The target is the LigA protein from Actinomycetes.

Target sequence: MWHASMEVNMAVRFRLGSYTPVEGDPLGRSSVGFFPRMTEEEAWKAGRGCWKMSAEKLPRVRFALVVAEGAVRAVAEVTDFTAHGDRVALEGSLLGAGHPMYDAYIGQPDPVDNGSMNPVGYVALPEEQQFLMRACACGCGATSERDFLPGHETRAIMDRVREHFDGNPLKFVQWIDNTLASAAIVSGRQPS

Starting antibody Fv, numbered sequentially along each chain: VH: EVQLVQSGAEVKKPGESLKISCKGSGYRFDEYAIGWVRQMPGKGLEWMGYIFPGSSETRYSEKFKVQVTISADKSISTAYLQWSSLKASDTAMYYCARDSGPLYNFGPLDVWGQGTLVTVSS VL: DIVMTQTPLSLSVTPGQPASISCRSSQSLVDDDDITVLHWYLQKPGQSPQLLIYEASNRFSGVPDRFSGSGSGTDFTLKISRVEAEDVGVYYCMQNYRAPLTFGQGTKVEIK

Structure prediction before any mutation:
């Protein structure tokens, strides 16, 4: 049985601080932070940016939670992000009742329980797994929860062997071996 | 240029009140936390707490929570550290320092005031 | 509270020689963005602290390249490749991963 490496998609959580007036905000807001009776839309607007965030994690973030006063105040599906200097704002659509992510988390305690002062946190949420889809890396145009549909990894390999090595797996194996030997020589393991 | 300028040295007697100041310039004062750090004579650095001037939200180290009050007047870009009744053990250098991360996105303390020496003796 | 332990507490160095200061935290300082939330400060005699290294390994603006930081998790090192007279002072590590913010005890660096 083949186990692909788990590619862990993670929801992002933003923790709001107290209400703070702002000037010259990149998103055109006059304030950020939590205030009593704020709506879900107001919470999303306040929490979607602008944050220092890991560039490596952004492409894998599909859902965002905004937390204030220990409870989830908004749940959104992330559709894009925009850069604002060294910071990022997320673009997205608020989720509502009936969506598995909304139903599981709205009003619930902050699912990121790491005690960090950083308001940006990441958490793997079980409900997210049904939304993990990507293009099959074989190039067939189908989508998969993994890099390949079952059996398409072999198809992708054999297509390259056919195209570039006259359909001869031995030529392919020899090319790999030669390439790895050359890379080791070039690398030399010396910094300089 | 980002600067924090603190009020001058103080010589006080036990039981007196004191309020020292830290004025910020060259940045959006309201959007960055100002922390207070104590250094007792010959000792290391101790974080006392912070204030976000835009929201007036404060947070204290438990050691200092009942001993000092941290406040700010954002209209004049100034943070304060205040004692209602000084003790000889309050003799120390007090620094203010800006947290580099605006709007609760905390970072290192990147800009420091010059310090205010407080001497409390009979 | 996260306890920060520095070693050595005092270091006497011949000019031009390297120096190495260790800092250990009582718990991991790696946050969810894989940032090591550990910073180094220098307090020169009679001066306020100044930031040298942020996030374990990044030199702050204007800091000479003879200063370098390394480490992850709970063990961190500040290195000075060739100590100069202006490097004299007390070095502190500090974490702001969790409140309260905590400093190491300090390492006094002197020239012999």
């Amino acid at each position: 049985m083949w186990h692909a490496s788990m590619e862990v998609n993670m929801a992002v959580r933003f923790r709001l601080g107290s209400y703070t007036p702002v000037e010259g905000d990149p998103l055109g807001r006059s304030s950020v932070g939590f205030f009593p009776r704020m709506t879900e839309e107001e919470a999303w607007k306040a929490g979607r940016g602008c944050w220092k965030m890991s560039a490596e994690k952004l492409p894998r973030v599909r859902f965002a939670l905004v937390v204030a006063e220990g409870a989830v105040r908004a749940v959104a599906e992330v559709t894009d992000f925009t850069a604002h200097g060294d910071r990022v704002a997320l673009e997205g659509s608020l989720l509502g009742a009936g969506h598995p992510m909304y139903d599981a988390y709205i009003g619930q305690p902050d699912p990121v329980d790491n005690g960090s002062m950083n308001p940006v946190g990441y958490v793997a949420l079980p409900e997210e797994q049904q939304f993990l889809m990507r293009a099959c890396a074989c190039g067939c145009g189908a989508t998969s929860e993994r890099d390949f549909l079952p059996g398409h990894e072999t198809r992708a390999i054999m297509d390259r062997v056919r195209e570039h090595f006259d359909g001869n797996p031995l030529k392919f194996v020899q090319w790999i071996d030669n390439t790895l030997a050359s890379a080791a020589i070039v690398s030399g393991r010396q910094p300089s | 240029e980002v600067q924090l300028v603190q009020s001058g040295a103080e010589v006080k007697k036990p039981g007196e009140s004191l309020k020292i100041s830290c004025k910020g310039s060259g940045y959006r004062f309201d959007e960055y936390a100002i922390g207070w750090v104590r250094q007792m004579p010959g000792k290391g650095l101790e974080w006392m707490g912070y204030i976000f001037p835009g929201s007036s939200e404060t947070r204290y180290s438990e050691k200092f929570k009942v001993q000092v009050t941290i406040s700010a007047d954002k209209s004049i870009s100034t943070a304060y550290l205040q004692w209602s009744s000084l003790k000889a053990s309050d003799t120390a250098m007090y620094y203010c320092a800006r947290d580099s991360g605006p709007l609760y996105n905390f970072g290192p303390l990147d800009v420091w005031g010059q310090g205010t020496l407080v001497t409390v003796s009979s | 509270d996260i306890v920060m332990t520095q070693t050595p507490l005092s270091l006497s160095v011949t000019p031009g020689q390297p120096a190495s200061i260790s800092c250990r935290s009582s718990q991991s300082l790696v946050d969810d963005d894989d940032i090591t939330v550990l910073h180094w400060y220098l307090q020169k005699p009679g001066q306020s602290p100044q930031l040298l290294i942020y996030e374990a390994s990044n030199r702050f603006s204007g800091v000479p390249d003879r200063f370098s930081g390394s480490g992850s998790g709970t063990d961190f090192t500040l290195k000075i490749s060739r100590v100069e007279a202006e490097d004299v002072g007390v070095y502190y590590c500090m974490q702001n991963y969790r409140a309260p913010l905590t400093f190491g005890q300090g390492t006094k660096v002197e020239i012999k």

All structures and binding effects here are model predictions, and experiments might show something different.

Q: On the heavy chain (H:), H:P102 in CDR-H3 rests against the target's R87 (target residues carry no prefix). What does H:P102D do?

A: The predicted effect is negative. The aspartate forms a salt bridge with R87 and H:Y104 finds new partners, but H:L103 leaves V22 and V32, and H:E31 leaves V22. Proline may hold the loop in a shape worth more than the charge pair, and it stays.

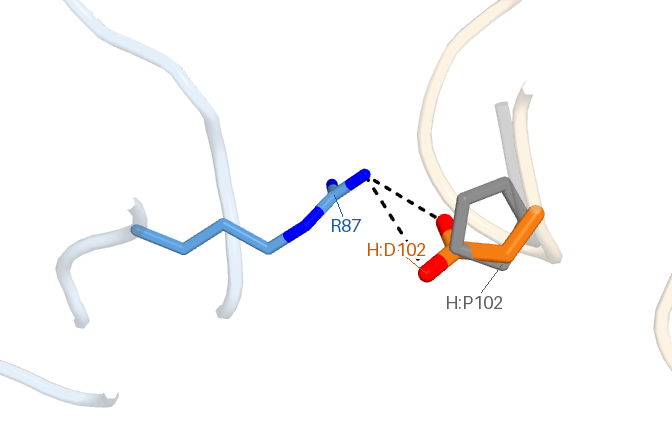
H:P102D beside R87, with the old side chain in gray, the new one in orange and the target in blue. Here and below, any dashes link polar atoms that lie close in one sampled model; the text goes by what most predictions agree on, which may be fewer bonds.

Q: On the light chain (L:), L:R98 in CDR-L3 hydrogen-bonds to the N114 backbone and lies against G115. How does L:R98A fare?

A: This mutant is predicted to bind better and becomes the parent sequence, on which further substitutions are made. Alanine only grazes G115 and M117, so new contacts do not explain the gain. Perhaps a long, charged side chain costs more here than its hydrogen bond repays.

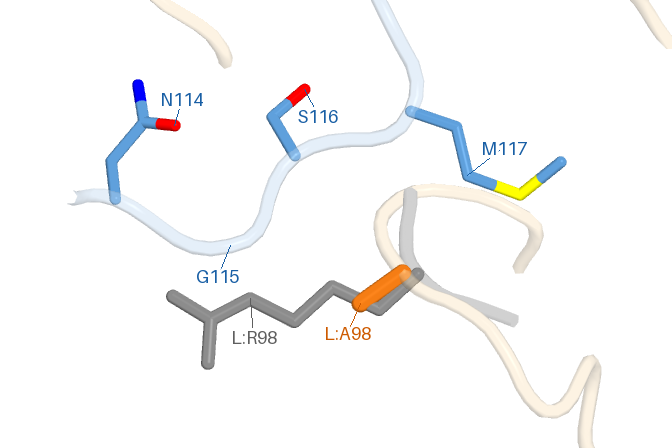
L:R98A with target residues N114, G115, S116 and M117.

Q: L:D31 in CDR-L1 hydrogen-bonds to N118. What happens when L:D31N removes its charge?

A: Predicted binding is about the same, so the parent sequence stands. Asparagine merely brushes S116 and N118, while L:E55 gains a salt bridge with K52. Either the original bond matters little or the new bridge offsets its loss.

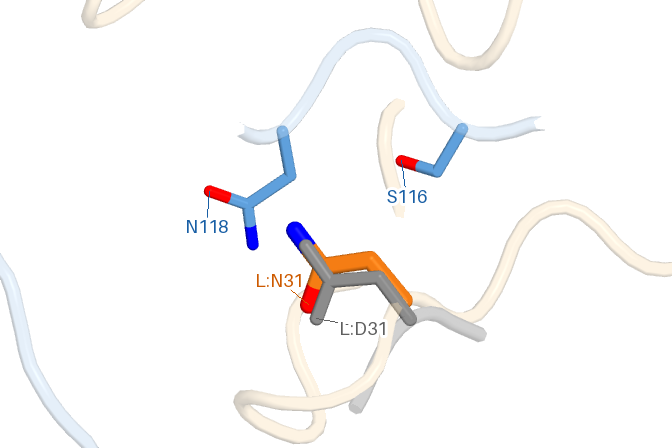
L:D31N with target residues S116 and N118.

Q: L:D33 in CDR-L1 contacts M53, S54 and Y122, hydrogen-bonding to N118, Y122 and the S54 backbone. L:Y97 in CDR-L3 lies against S116 and bonds to the backbones of N114 and M117. What follows from L:D33T/L:Y97S?

A: The modelled interface deteriorates, and neither substitution is kept. Threonine touches M53 and V120 and bonds to N118, but gives up S54 and Y122. Serine retains only the backbone bond to M117. Either set of losses could be responsible.

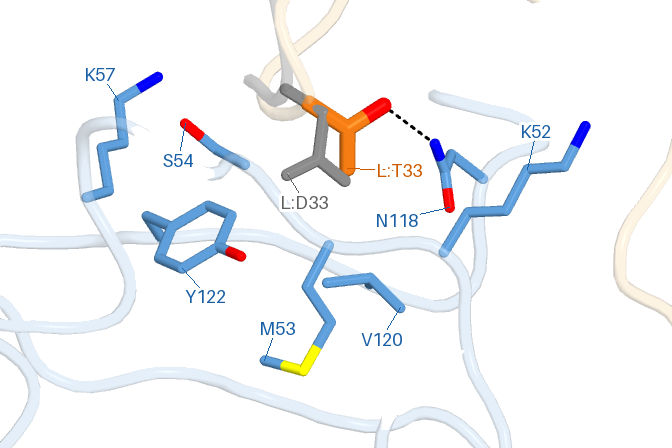
L:D33T among target residues including M53, S54, N118, V120 and Y122.

Q: L:D32 in CDR-L1 sits against G121 and Y122, hydrogen-bonds to N114 and the Y122 backbone, and engages K57 through its own backbone. What about L:D32F?

A: The modelled interaction gets much weaker. Phenylalanine keeps the K57 bond and still touches Y122, but its ring cannot replace the other hydrogen bonds. This spot appears to suit a small polar acceptor, and aspartate remains.

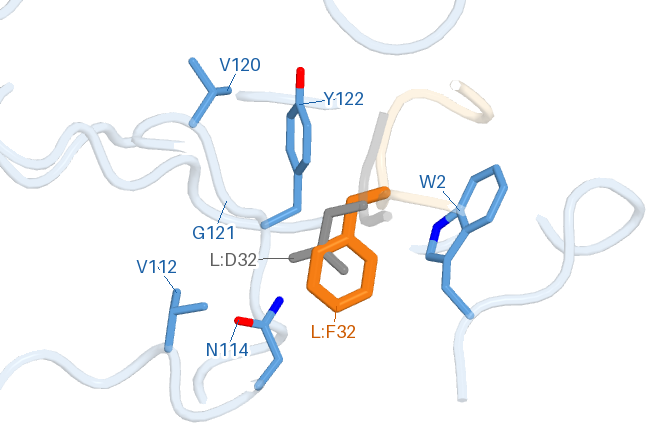
L:D32F near target residues including N114, G121 and Y122.

Q: Return to L:D33, with its bonds to S54, N118 and Y122. What does L:D33H do alone?

A: It is predicted to bind worse and is set aside. Histidine bonds to N118 and the K52 backbone and presses against M53 and V120. Like threonine, though, it loses S54 and Y122, which suggests that aspartate's particular set of partners is hard to replace.

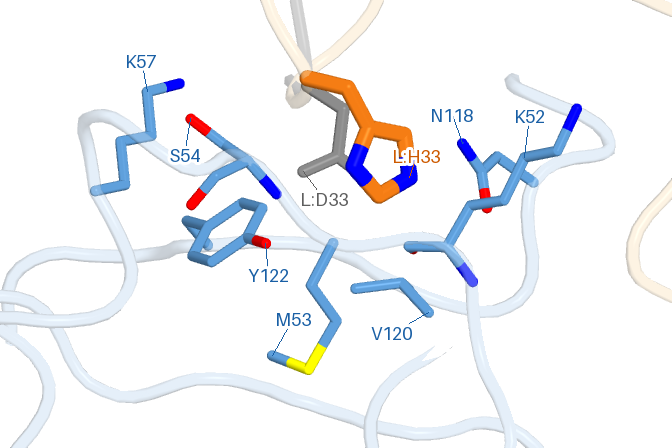
L:D33H among target residues including K52, M53, S54, N118 and Y122.

Q: H:N105 in CDR-H3 nestles against W51 and R87 and hydrogen-bonds to the latter. How does the complex respond to H:N105G?

A: The predicted effect is negative, so asparagine stays. Glycine makes no lasting contact, H:Y104 shifts from G17 and S18 to W51, and H:R28 loses its bond to E23. The asparagine probably both grips the target and helps position the loop.

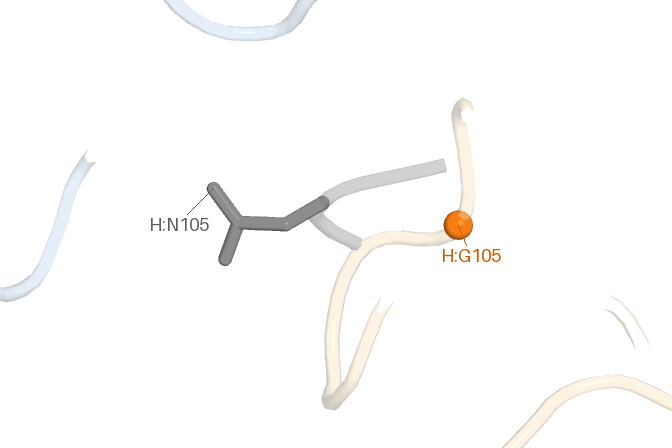
H:N105G, with the old binder laid onto the new pose and no target residue close enough to draw.

Q: L:Y97 touches S116 and bonds to the N114 and M117 backbones. What comes of L:Y97N?

A: The modelled interaction gets weaker, and the substitution is dropped. Asparagine holds only the backbone-to-backbone bond with M117, which needs no particular side chain. In this parent sequence, nothing seems to make up for losing N114 and S116, even though L:E55 gains a bridge to K52.

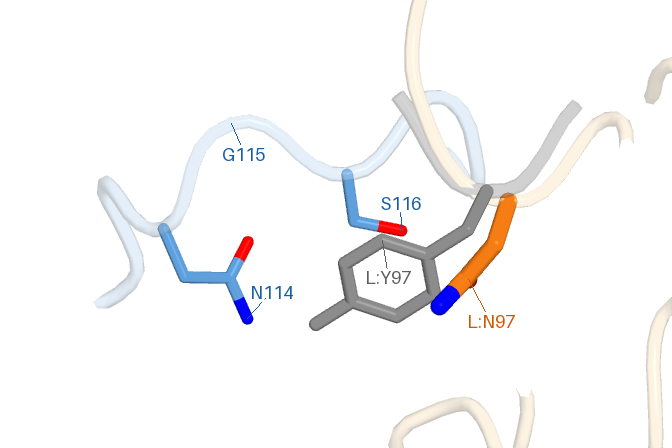
L:Y97N with target residues N114, G115 and S116.

Q: And if the same tyrosine, lying along N114, S116 and M117, becomes a nonpolar leucine in L:Y97L?

A: This mutant is also predicted to bind worse, leaving tyrosine in place. Again only the M117 backbone bond survives, and L:D32 no longer packs against Y122. Hydrophobicity alone is apparently no substitute for a side chain that engages this target loop.

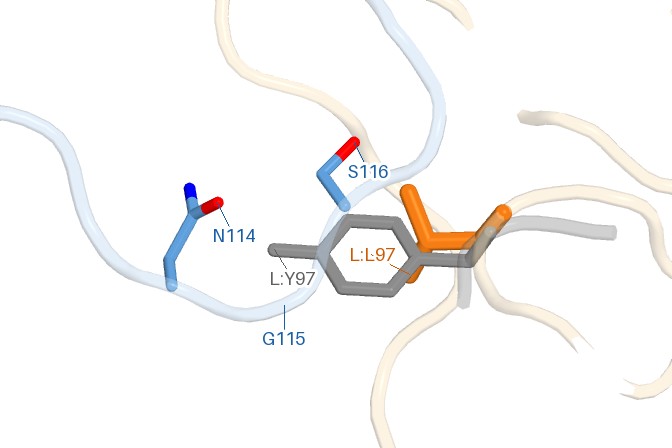
L:Y97L with target residues N114, G115 and S116.

Q: H:R28 in CDR-H1 donates a hydrogen bond to the E23 backbone. What is the effect of H:R28I?

A: The modelled interface is about as good as before, and the parent sequence is unchanged. Isoleucine has no consistent partner, while H:L103 picks up T20. The arginine's bond to that backbone looks dispensable.

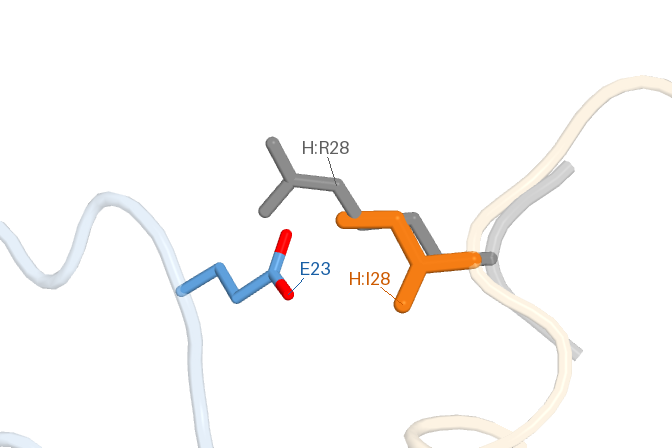
H:R28I beside target residue E23.

Q: H:Y104 in CDR-H3 touches G17 and bonds to the S18 backbone, while L:D34 in CDR-L1 sits near the like-charged E56. How does H:Y104K/L:D34N turn out?

A: The predicted effect is strongly negative, and both are discarded. Lysine keeps G17 but loses the S18 bond, asparagine makes no stable contact, and L:D32 slips off G121. Any relief of repulsion seems outweighed, though we cannot tell which substitution does the damage.

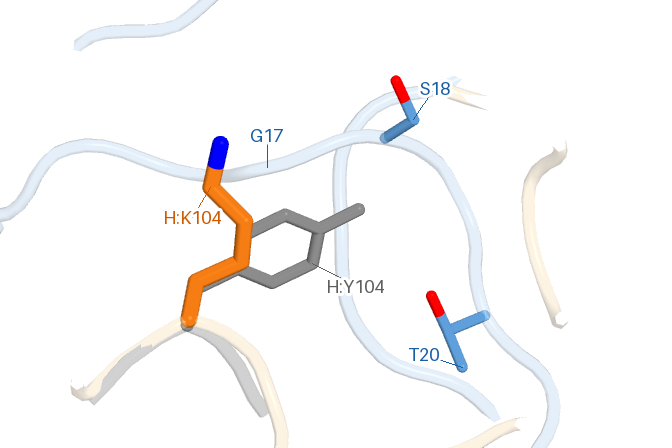
H:Y104K with target residues G17, S18 and T20.

Q: L:A99 in CDR-L3 touches M117. What happens with the larger side chain of L:A99L?

A: The modelled interface improves, and this becomes the parent sequence. Leucine also contacts M117, plausibly covering the nonpolar methionine more fully alongside H:F106 and L:L101. Elsewhere, the heavy chain trades hydrogen bonds to the S18 backbone for packing against S18 and T20, so the gain may not be wholly local.

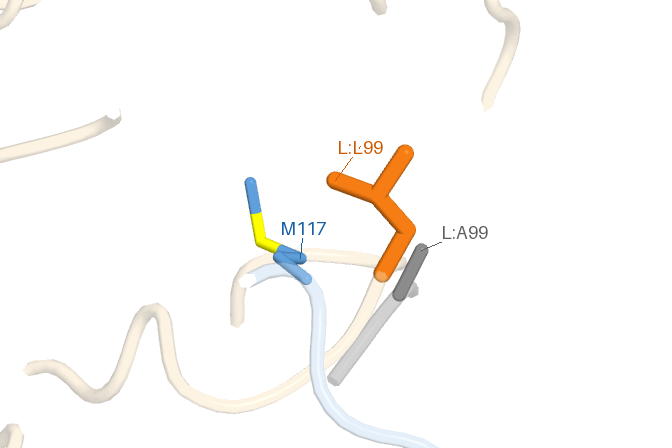
L:A99L beside target residue M117.

Q: With L:L99 in place, L:Y97 still contacts N114, S116 and M117. What does L:Y97N do in this setting?

A: Predicted binding hardly changes, and tyrosine is retained. This time asparagine hydrogen-bonds to S116 as well as the M117 backbone, and L:D32 exchanges its K57 and G121 contacts for a salt bridge with R13. Keeping hold of S116 may explain why the same substitution is now tolerated.

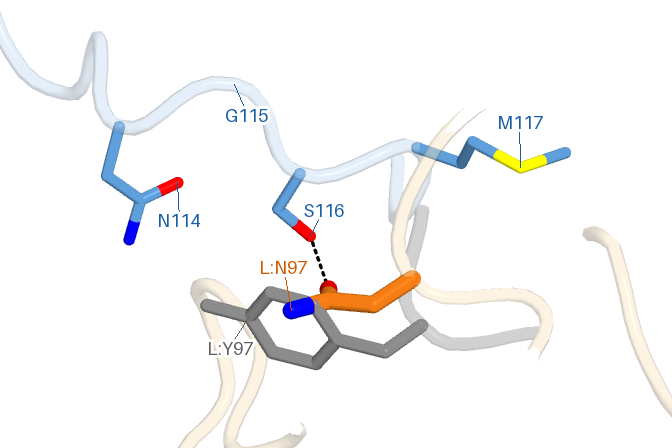
L:Y97N with target residues N114, G115, S116 and M117.

Q: H:E31 in CDR-H1 now only skims V22 and E23, and H:F106 in CDR-H3 leans on M117. What should we expect of H:E31Y/H:F106S?

A: The pair is predicted to bind worse and is not carried forward. Tyrosine settles against V22 and bonds to the E23 backbone, whereas serine scarcely reaches M117. Uncovering the methionine is a likely cost, although this mutant does not separate the two effects.

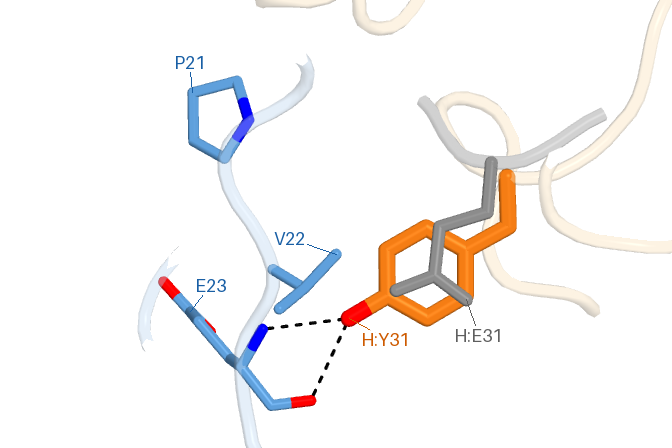
H:E31Y with target residues P21, V22 and E23.

Q: H:E57 in CDR-H2 hydrogen-bonds to S18. What does reversing its charge with H:E57R bring?

A: The modelled interface deteriorates sharply, so glutamate stays. Arginine leaves S18 for a salt bridge with E69, and H:N105 loses its bond to the K52 backbone. These losses may contribute, though they do not fully explain so large a drop. As with H:P102D, a new salt bridge guarantees nothing.

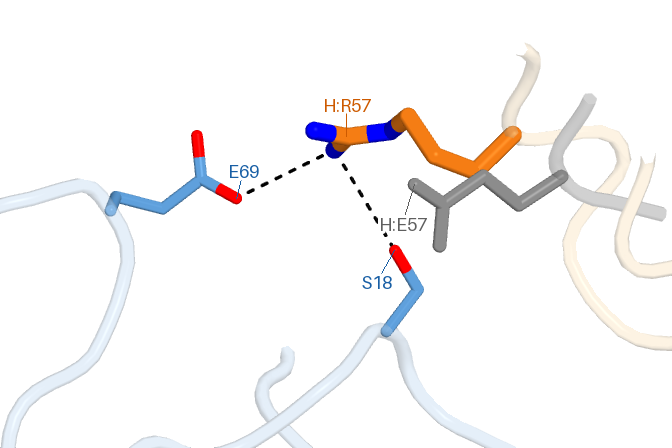
H:E57R with target residues S18 and E69.

Q: H:N105 contacts W51 and R87 and bonds to R87 and the K52 backbone, while L:L99 rests on M117. Where does H:N105K/L:L99I lead?

A: The modelled interaction gets far weaker, and the parent sequence stands. Isoleucine still meets M117, but lysine keeps only a contact with R87. Lost hydrogen bonds and a positive charge beside K52 and R87 make lysine the likelier cause, without clearing isoleucine.

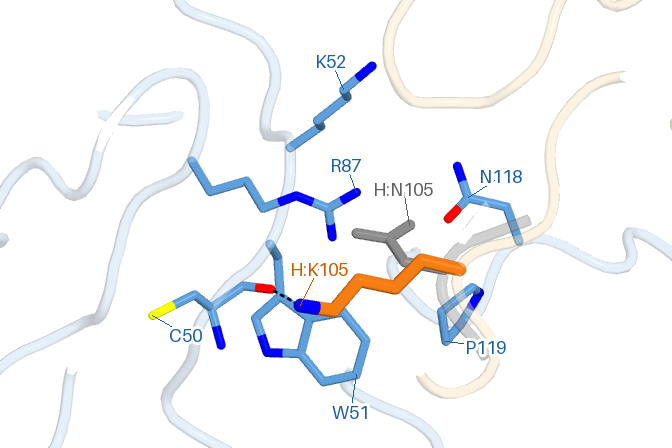
H:N105K among target residues including W51, K52 and R87.

Q: H:E31 makes only glancing contact with V22 and E23, and H:G101 in CDR-H3 has no regular target partner. What does H:E31Y/H:G101E do?

A: The predicted effect is positive, and both are kept. Tyrosine again engages V22 and the E23 backbone. Glutamate forms salt bridges with K52 and R87, despite the like-charged D86 nearby. Bridges also appear from H:R28 to E23 and from L:D34 to K57, while H:L103 loses T20 and V32 and H:N105 loses its R87 hydrogen bond. Charge matching and added packing could both help, but neither substitution is tested alone.

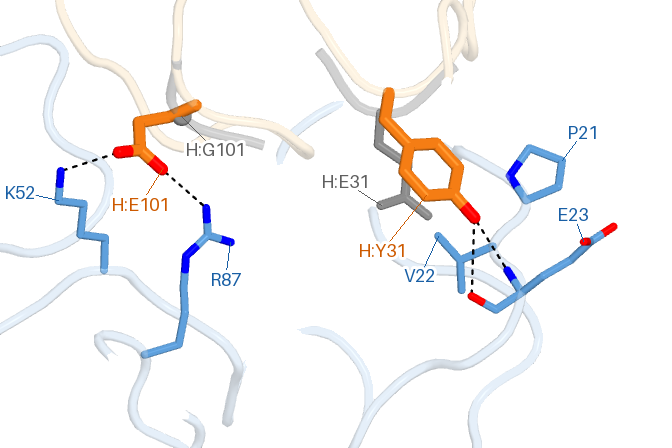
H:E31Y/H:G101E with target residues P21, V22, E23, K52 and R87.

The best design overall is H:E31Y/H:G101E/L:R98A/L:A99L. It is predicted to bind far better than the starting antibody, and its interface is modelled with confidence.

Final sequence: VH: EVQLVQSGAEVKKPGESLKISCKGSGYRFDYYAIGWVRQMPGKGLEWMGYIFPGSSETRYSEKFKVQVTISADKSISTAYLQWSSLKASDTAMYYCARDSEPLYNFGPLDVWGQGTLVTVSS VL: DIVMTQTPLSLSVTPGQPASISCRSSQSLVDDDDITVLHWYLQKPGQSPQLLIYEASNRFSGVPDRFSGSGSGTDFTLKISRVEAEDVGVYYCMQNYALPLTFGQGTKVEIK

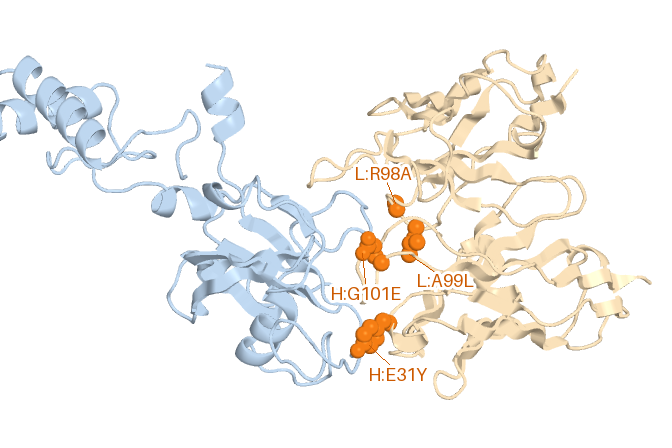
The whole final complex, with the target in pale blue, the binder in pale orange and side chains that differ from the start as orange spheres.

For this target, the predictions favor nonpolar cover around M117, supplied by H:F106, L:L99 and L:L101. Beside it, they prefer a small alanine to arginine at L:98, and a side chain at L:97 that engages S116, most consistently tyrosine. In CDR-L1 they favor the short, hydrogen-bonding aspartates L:D32 and L:D33, facing N114, Y122 and S54.

At the basic patch of K52 and R87, the preferred arrangement is an acidic H:E101, a rigid H:P102 and a neutral, polar H:N105. Along the stretch from G17 to E23, it is glutamate at H:57 and tyrosines at H:104 and H:31, although the evidence for both tyrosines and for H:E101 comes only from paired substitutions.

The predictions argue against rings at L:32 or L:33, glycine at H:105 and arginine at H:57, and less directly against lysine at H:104 or H:105 and serine at H:106. Above all, they favor judging each new contact together with whatever the rest of the interface gives up for it.